# Substitutions in a nanobody designed against a PTS EIIB domain

The target was a PTS EIIB type-5 domain-containing protein from Bacillota.

Target sequence: MDQPIVCISPGPRGWGIPLEVSISDKRRKIVCIAGGGIHPVAKRIAELSGGEAVDGFTTIVPDAETACVVVNCGGTLRLGLFPKKGLKTVNINPVSPSGPFAAFIKPGIYVSAVGLAQIQVKKEESP

Starting nanobody, numbered sequentially along the chain: EVQLVESGGGVVQPGGSLRLSCVASRIIVSESAMAWYRQTPGNQRDWLATILEDGTTVYADSVKGRFTVSRDNAKNTVYLQMNSLRPEDTALYYCRDNRRRYWGQGTLVTVSS

Predicted structure:
């Protein structure tokens, strides 16, 4: 089954290498835990991937249904929690790996300082 | 309410061409990412192509080089030009505004000898 691949690059002063997100039959949710509802970053990832943005504060989404997580975390206690679970994590805040779970934050699972300009559909060179 | 009306489907011989149209109302097709999908009975919808707000296009590997998505902003219409059609392209074709998660009614394409 073909699905678009959303490429999410680190922004200015951000950490990481570009993260690739795609959905599948069961793994379709873009879970937003940024506060203030569903952040525009989560909405754009859902739009381009064909997935569904969900407010993670009001809806419990199983990890198995989660395509990626969007956070706005300033480097406090929980930054590496989702990477520890193997969940791709997009941080709006520019924070580099930190906190008690920092050892789980590796290139390819976490990217920071993400704004709308950092979210693109992966393009192939046209003939 | 947003409506997406697909048309242009029909019966065509293998190797033939069709152009599908998706006429939108109550949204402006140039202000959102618009996508084409297809579905055969008993299967999930497959993504085919996306046209972005800036006109950038991306394609699934299965249709790259044969299908072209385009847009006419004055007519508020998205097109899918399908060339070199194969029997496996037989499906119900949909356009979609993923921001609003709407599906149109679809247009049937049948490729048979």
């Amino acid at each position: 089954m073909d699905q678009p691949i959303v490429c999410i690059s680190p922004g200015p002063r951000g950490w990481g290498i570009p993260l690739e997100v795609s959905i599948s039959d069961k793994r379709r949710k873009i879970v937003c835990i940024a506060g203030g509802g569903i952040h525009p970053v989560a909405k754009r990832i859902a739009e381009l991937s064909g997935g569904e943005a969900v407010d993670g504060f009001t809806t419990i989404v199983p990890d198995a249904e989660t395509a990626c997580v969007v956070v706005n975390c300033g480097g406090t206690l929980r930054l590496g929690l989702f990477p520890k679970k193997g969940l791709k994590t997009v941080n709006i805040n520019p924070v580099s790996p930190s906190g008690p779970f920092a050892a789980f934050i590796k290139p390819g699972i976490y990217v920071s300082a993400v704004g709308l300009a950092q979210i693109q559909v992966k393009k192939e060179e046209s003939p | 309410e947003v409506q997406l009306v697909e048309s242009g489907g029909g019966v065509v011989q293998p190797g033939g061409s069709l152009r599908l149209s998706c006429v939108a109302s109550r949204i402006i097709v140039s202000e959102s990412a618009m996508a084409w999908y297809r579905q055969t009975p008993g299967n999930q919808r497959d993504w085919l192509a996306t046209i972005l707000e800036d006109g950038t296009t991306v394609y699934a590997d299965s249709v790259k080089g044969r299908f072209t998505v385009s847009r006419d902003n004055a007519k508020n219409t998205v097109y899918l030009q399908m060339n070199s059609l194969r029997p496996e392209d037989t499906a119900l074709y949909y356009c979609r505004d993923n921001r609003r998660r709407y599906w149109g009614q679809g247009t049937l394409v049948t490729v048979s000898s």

Every structure and binding outcome described here came from computation, not experiment.

## 1. Position 33

The first step changed the binder's alanine 33 to proline in CDR1, and predicted affinity rose sharply. Ala33 had rested against Glu47 in a target helix and hydrogen-bonded to it through its backbone. Proline, which has no backbone NH, lost that bond and only grazed the target's Arg44, Glu47 and Leu48.

Elsewhere, the binder's Trp47 lost a backbone bond to the target's Asp2, while its Asp97 no longer sat near the like-charged Glu47. Reduced repulsion or a stiffer loop may have helped, though the contacts hardly explained so large a gain. This variant became the template.

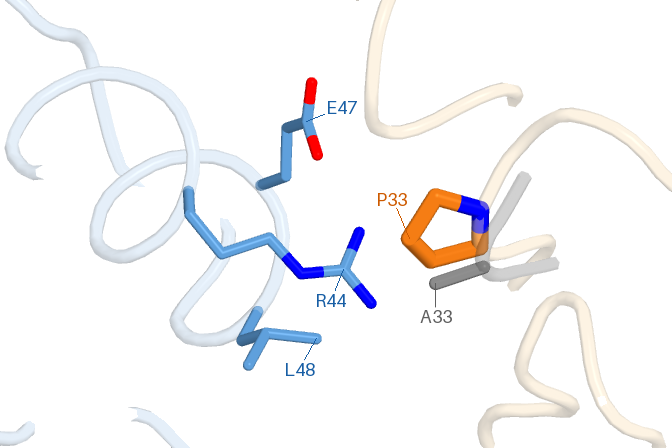
Alanine 33 to proline near Arg44, Glu47 and Leu48, with the old side chain gray, the new one orange and target residues blue. Each close-up shows one of several predicted models, with close polar atoms joined by dashes; the discussion ignores those that don't recur across predictions.

## 2. Positions 56, 59 and 98

Threonine 56 to tryptophan, tyrosine 59 to histidine and asparagine 98 to glutamate together ranked far worse, and the complex could not be modelled reliably. In CDR2, Thr56 had leaned on the target's Lys123, while Tyr59 had no stable contact. In CDR3, Asn98 had touched the target's Glu47 and hydrogen-bonded to its backbone. Glutamate lacks asparagine's amide donor and would bring like charges together, a plausible but unisolated cause. The template stayed.

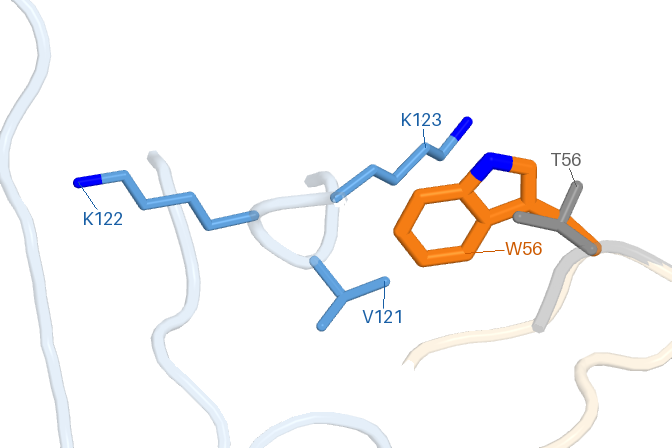
Threonine 56 to tryptophan near the target's Val121, Lys122 and Lys123, overlaid on the template's pose.

## 3. Position 101

With arginine 101 to glycine in CDR3, predicted binding was essentially unchanged. Arg101 had lain against the target's Glu52 and formed a salt bridge with it, whereas glycine made no lasting contact. The bridge was apparently dispensable, as ion pairs competing with water often are. The substitution was not adopted at this step.

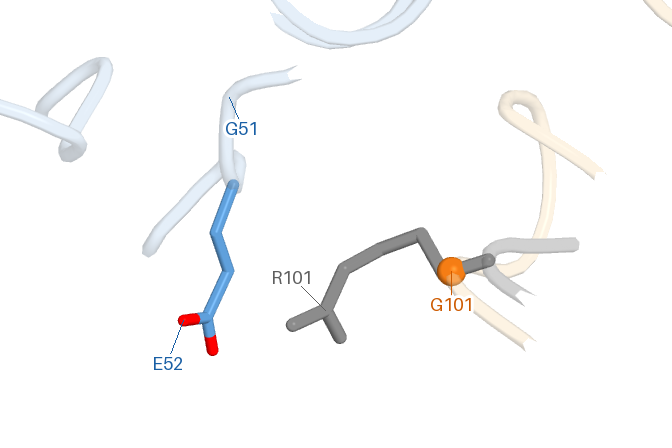
Arginine 101 to glycine near the target's Gly51 and Glu52.

## 4. Position 99

Arginine 99 to lysine, also in CDR3, was predicted to be harmless, with no clear benefit. Both side chains rested on the target's Glu47, so either long, positively charged residue seemed adequate in this setting. The template kept Arg99.

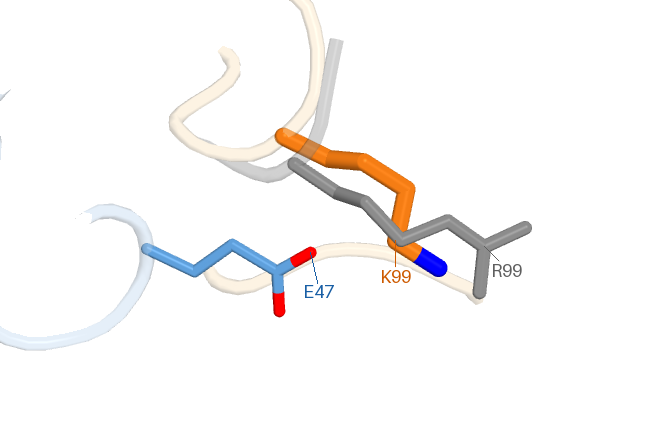
Arginine 99 to lysine beside the target's Glu47.

## 5. Positions 52, 96 and 98

Combining leucine 52 to alanine, arginine 96 to asparagine and asparagine 98 to glutamate greatly reduced predicted binding and left no dependable pose. Leu52 in CDR2 had covered Val121 on a target strand, and Arg96 in CDR3 had brushed the target's loop residues Gly50 and Gly51. The shorter replacements may have fallen short of these partners, while Glu98 again risked repelling the target's Glu47. None was retained.

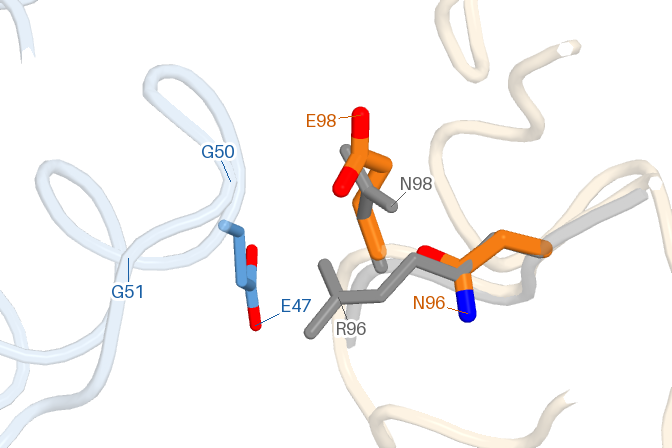
Asparagine 98 to glutamate and arginine 96 to asparagine near the target's Glu47, Gly50 and Gly51, overlaid on the template's pose.

## 6. Positions 58, 98 and 99

Valine 58 to tryptophan, asparagine 98 to glutamate and arginine 99 to glutamate came out far behind in the prediction, with the binder's placement uncertain. Val58 in CDR2 had fitted against the target's Val121 and Lys123, where tryptophan may have been too bulky. The other substitutions put acids at positions that had both touched the target's acidic Glu47. The template was kept.

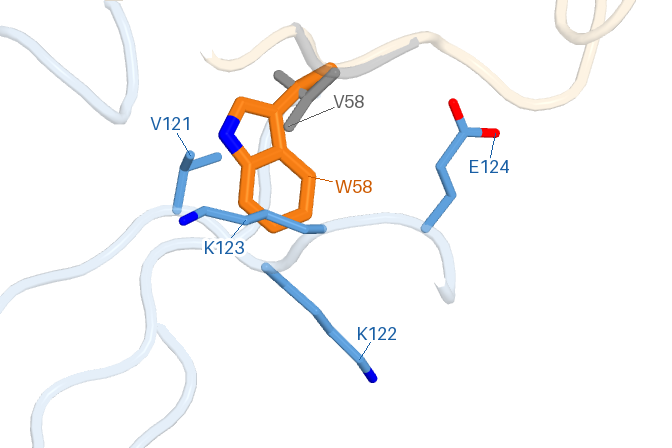
Valine 58 to tryptophan near the target's Val121, Lys122, Lys123 and Glu124, overlaid on the template's pose.

## 7. Positions 56, 58 and 98

Predicted affinity fell steeply with threonine 56 to glutamine, valine 58 to glutamate and asparagine 98 to histidine. No trustworthy pose emerged. Glu58 would have set a charge against the target's nonpolar Val121, and Gln56 would have altered the fit against its Lys123. His98 added no negative charge, hinting that shape might also matter beside the target's Glu47, although the CDR2 substitutions could have caused the loss. All were discarded.

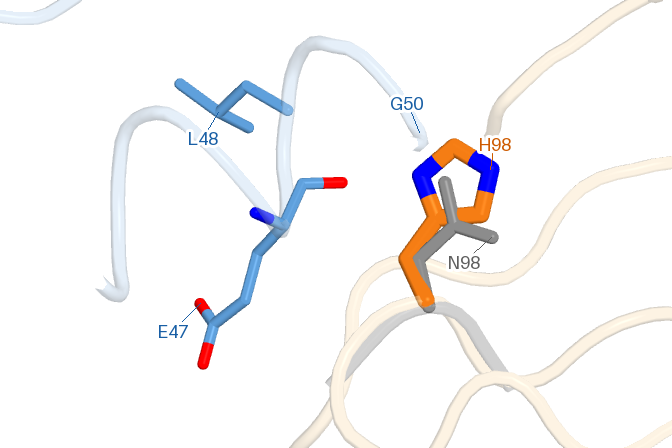
Asparagine 98 to histidine near the target's Glu47, Leu48 and Gly50, overlaid on the template's pose.

## 8. Positions 52, 56 and 101

Leucine 52 to phenylalanine, threonine 56 to isoleucine and arginine 101 to glycine together improved predicted binding. Phe52 kept the contact with the target's Val121 and also reached its Leu48. Ile56 still lay on the target's Lys123, whose hydrocarbon stem suits a nonpolar partner, and Gly101 gave up the bridge to the target's Glu52.

The binder's Pro33 now settled on Glu47, and its framework Asp61 hydrogen-bonded to the backbone of the target's Met1. Meanwhile its Val58 left Val121, and its Ala60 and Ser62 left the target's Asp2. Since Gly101 alone had been neutral, better hydrophobic packing in CDR2 was the likelier source of the gain. All three substitutions entered the template.

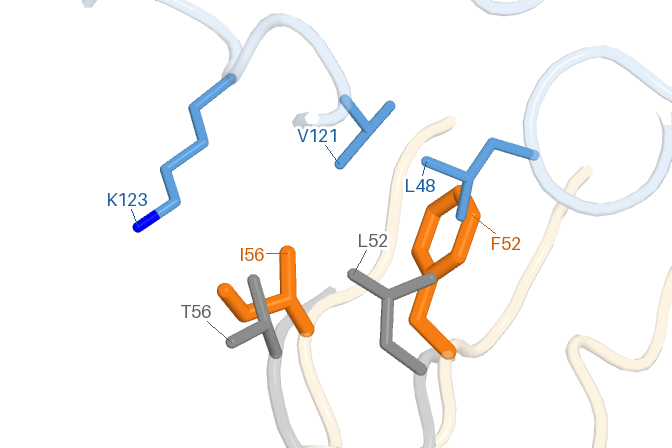
Leucine 52 to phenylalanine and threonine 56 to isoleucine beside the target's Leu48, Val121 and Lys123.

## 9. Positions 52, 59 and 98

The set of phenylalanine 52 to tyrosine, tyrosine 59 to glutamate and asparagine 98 to glutamine was predicted to be very harmful, and gave no convincing complex. Tyr52 would have brought a hydroxyl to the target's nonpolar Leu48 and Val121. Glu59 replaced a ring that had only skimmed the target's Met1. Gln98 kept an amide but lengthened its reach, perhaps misaligning the bond to the target's Glu47 backbone. The template stood.

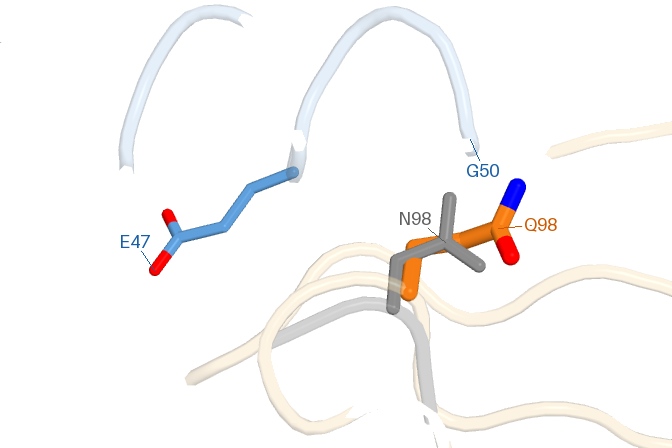
Asparagine 98 to glutamine near the target's Glu47 and Gly50, overlaid on the template's pose.

## 10. Positions 32, 33 and 53

A variant carrying serine 32 to tyrosine, proline 33 to alanine and glutamate 53 to serine ranked much worse and could not be placed with confidence. Ser32 in CDR1 had made no consistent contact, while Pro33 had rested on the target's Glu47. Glu53 in CDR2 had formed a salt bridge with the target's Arg44, despite lying near Glu47. Serine could not supply that bridge, but either CDR1 substitution might equally have been responsible. The variant was dropped.

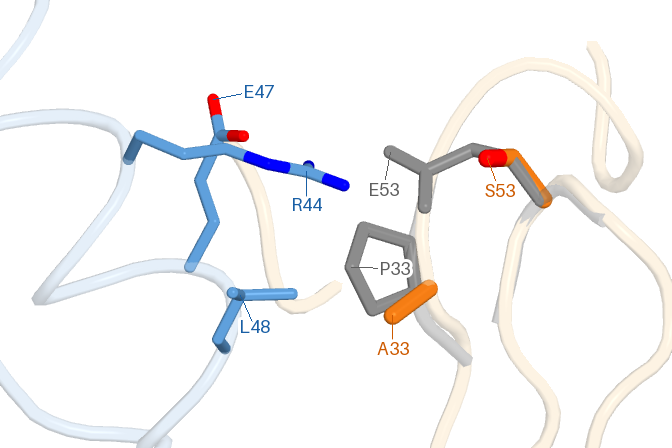
Proline 33 to alanine and glutamate 53 to serine near the target's Arg44, Glu47 and Leu48, overlaid on the template's pose.

## 11. Positions 50, 53 and 96

Threonine 50 to proline, glutamate 53 to aspartate and arginine 96 to glutamate sharply lowered predicted affinity, leaving the pose unresolved. Thr50 in CDR2 had only glanced off the target's Pro4, but proline could have distorted the binder's own backbone. Asp53 kept the charge with less reach toward the target's Arg44. Arg96 had hydrogen-bonded to the backbone of the target's Gly50, a donor role that glutamate could not fill. Nothing was carried forward.

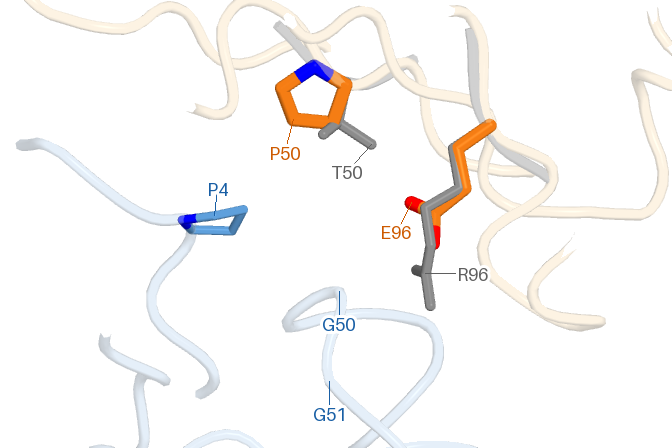
Arginine 96 to glutamate and threonine 50 to proline near the target's Pro4, Gly50 and Gly51, overlaid on the template's pose.

## 12. Position 33

Proline 33 to alanine, made alone, came out far behind in the prediction. Alanine still touched the target's Glu47 and even restored the backbone hydrogen bond, so the contacts did not explain the loss. As in step 1, proline may have helped by restraining CDR1, and the template retained it.

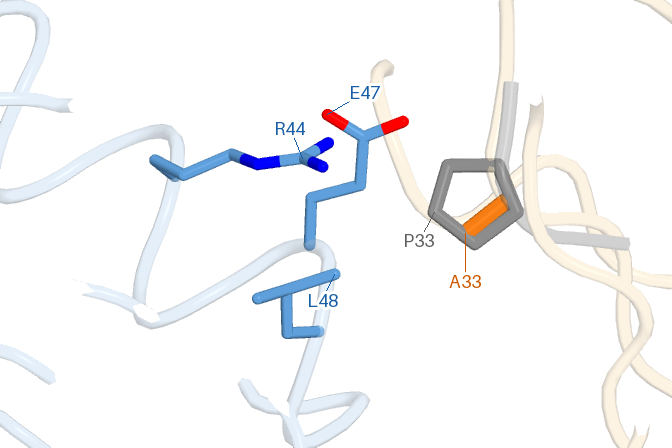
Proline 33 to alanine beside the target's Arg44, Glu47 and Leu48.

## 13. Positions 32, 33 and 52

Serine 32 to valine, proline 33 to alanine and phenylalanine 52 to leucine raised predicted affinity. Val32 lightly touched the target's Glu47, which serine had not, and Ala33 regained its backbone bond there. Leu52 covered the target's Leu48 and Val121 as phenylalanine had, and the binder's Val58 returned to Val121.

Because Ala33 alone had ranked far worse, Val32, Leu52 or both must have more than compensated. Branched valine might have steadied CDR1 in proline's place, or the smaller leucine might have made room for Val58. This variant became the template.

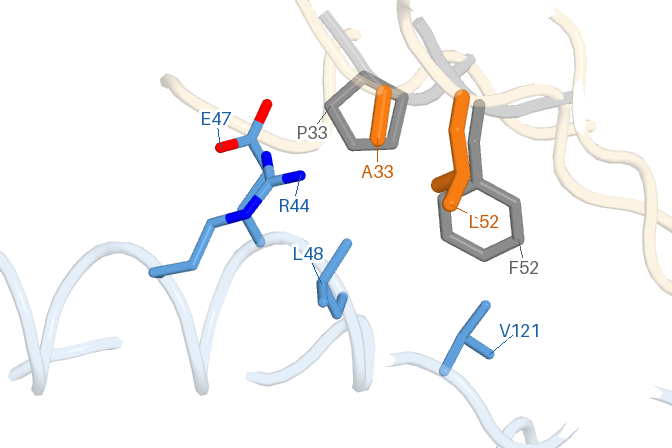
Phenylalanine 52 to leucine and proline 33 to alanine beside the target's Arg44, Glu47, Leu48 and Val121.

## 14. Positions 32, 56 and 99

Predicted binding was strongly reduced by valine 32 to threonine, isoleucine 56 to serine and arginine 99 to lysine. Thr32 lost the light touch on the target's Glu47, and Ser56 scarcely reached its Lys123. Lys99 stayed against Glu47 but lacked the salt bridge Arg99 made in this template, so the neutral result of step 4 might not have applied.

The binder's Ala33 also stopped packing on Glu47, its Leu52 left Leu48, and its Asp61 lost a backbone bond to Met1. Renewed contacts from Ala60 and Ser62 to the target's Asp2 evidently did not offset this loosening. The template was unchanged.

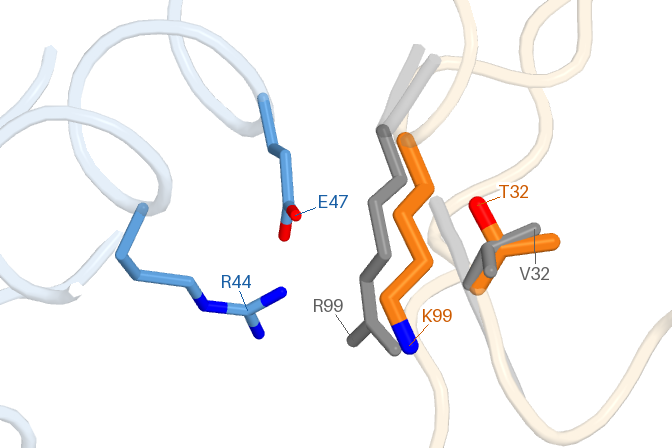
Arginine 99 to lysine and valine 32 to threonine near the target's Arg44 and Glu47.

## 15. Position 96

On its own, arginine 96 to tyrosine was predicted to be severely harmful, and no reliable pose remained. Arg96 had hydrogen-bonded to the backbone of the target's Gly50 and Gly51. A flexible arginine can donate to several carbonyls at once, which a rigid tyrosine probably could not match. The same reasoning fitted the asparagine and glutamate tried earlier. Arg96 was kept.

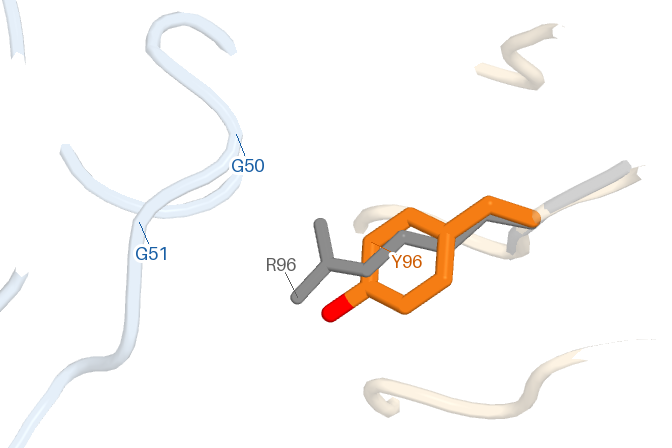
Arginine 96 to tyrosine near the target's Gly50 and Gly51, overlaid on the template's pose.

## 16. Positions 33, 50 and 59

Alanine 33 to phenylalanine, threonine 50 to arginine and tyrosine 59 to phenylalanine ranked far worse, without a credible complex. Phe33 may have crowded the target helix at Glu47, and Arg50 added bulk near the target's Pro4. Tyr59 had bonded to the target's Glu124 through its own backbone, which phenylalanine could also do, making that substitution a weaker suspect. The template stayed.

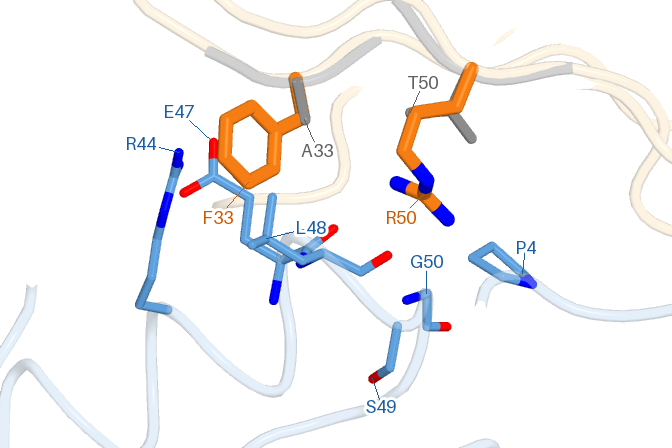
Alanine 33 to phenylalanine and threonine 50 to arginine near the target's Pro4, Arg44, Glu47 and Leu48, overlaid on the template's pose.

## The best design and what the target wants

The template from step 13 was the best overall, ranking far better than the start with a confidently predicted interface. It differed from the start by serine 32 to valine, threonine 56 to isoleucine and arginine 101 to glycine.

Final sequence: EVQLVESGGGVVQPGGSLRLSCVASRIIVSEVAMAWYRQTPGNQRDWLATILEDGITVYADSVKGRFTVSRDNAKNTVYLQMNSLRPEDTALYYCRDNRRGYWGQGTLVTVSS

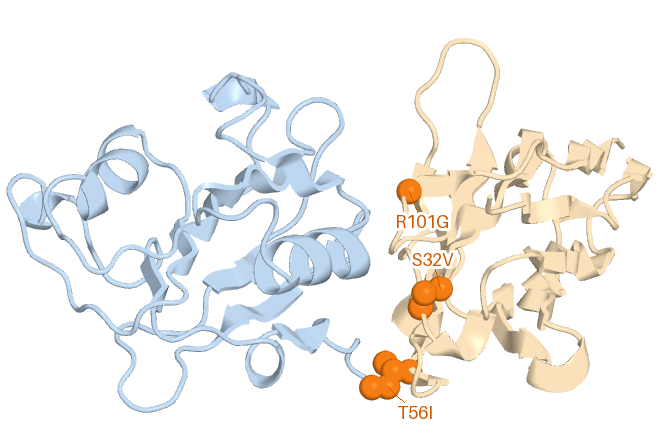
The whole final complex, with the target pale blue, the binder pale orange and side chains that differ from the start as orange spheres.

Around the target's Glu47, the predictions favored a compact binder residue at 33: proline, or alanine when accompanied by Val32 and Leu52. They also favored Asn98 bonding to the Glu47 backbone, Arg99 pairing with its charge, and Glu53 reaching the target's Arg44. Every replacement of Asn98 or Glu53 ranked far worse, though always alongside other substitutions. The support for Arg96, against the target's Gly50 and Gly51 backbone, was more direct.

Across the target's Leu48, Val121 and Lys123, the predictions favored nonpolar side chains at binder positions 52, 56 and 58. The framework's Trp47, Asp61 and Lys64 contacted the target's two ends but were never varied, while the bridge from Arg101 proved expendable in the model.

The predictions argued against replacing Arg96 and, on evidence from combined substitutions only, against acids at 98 or 99, large rings at 33, 56 or 58, and small or strongly polar residues on the nonpolar face of CDR2.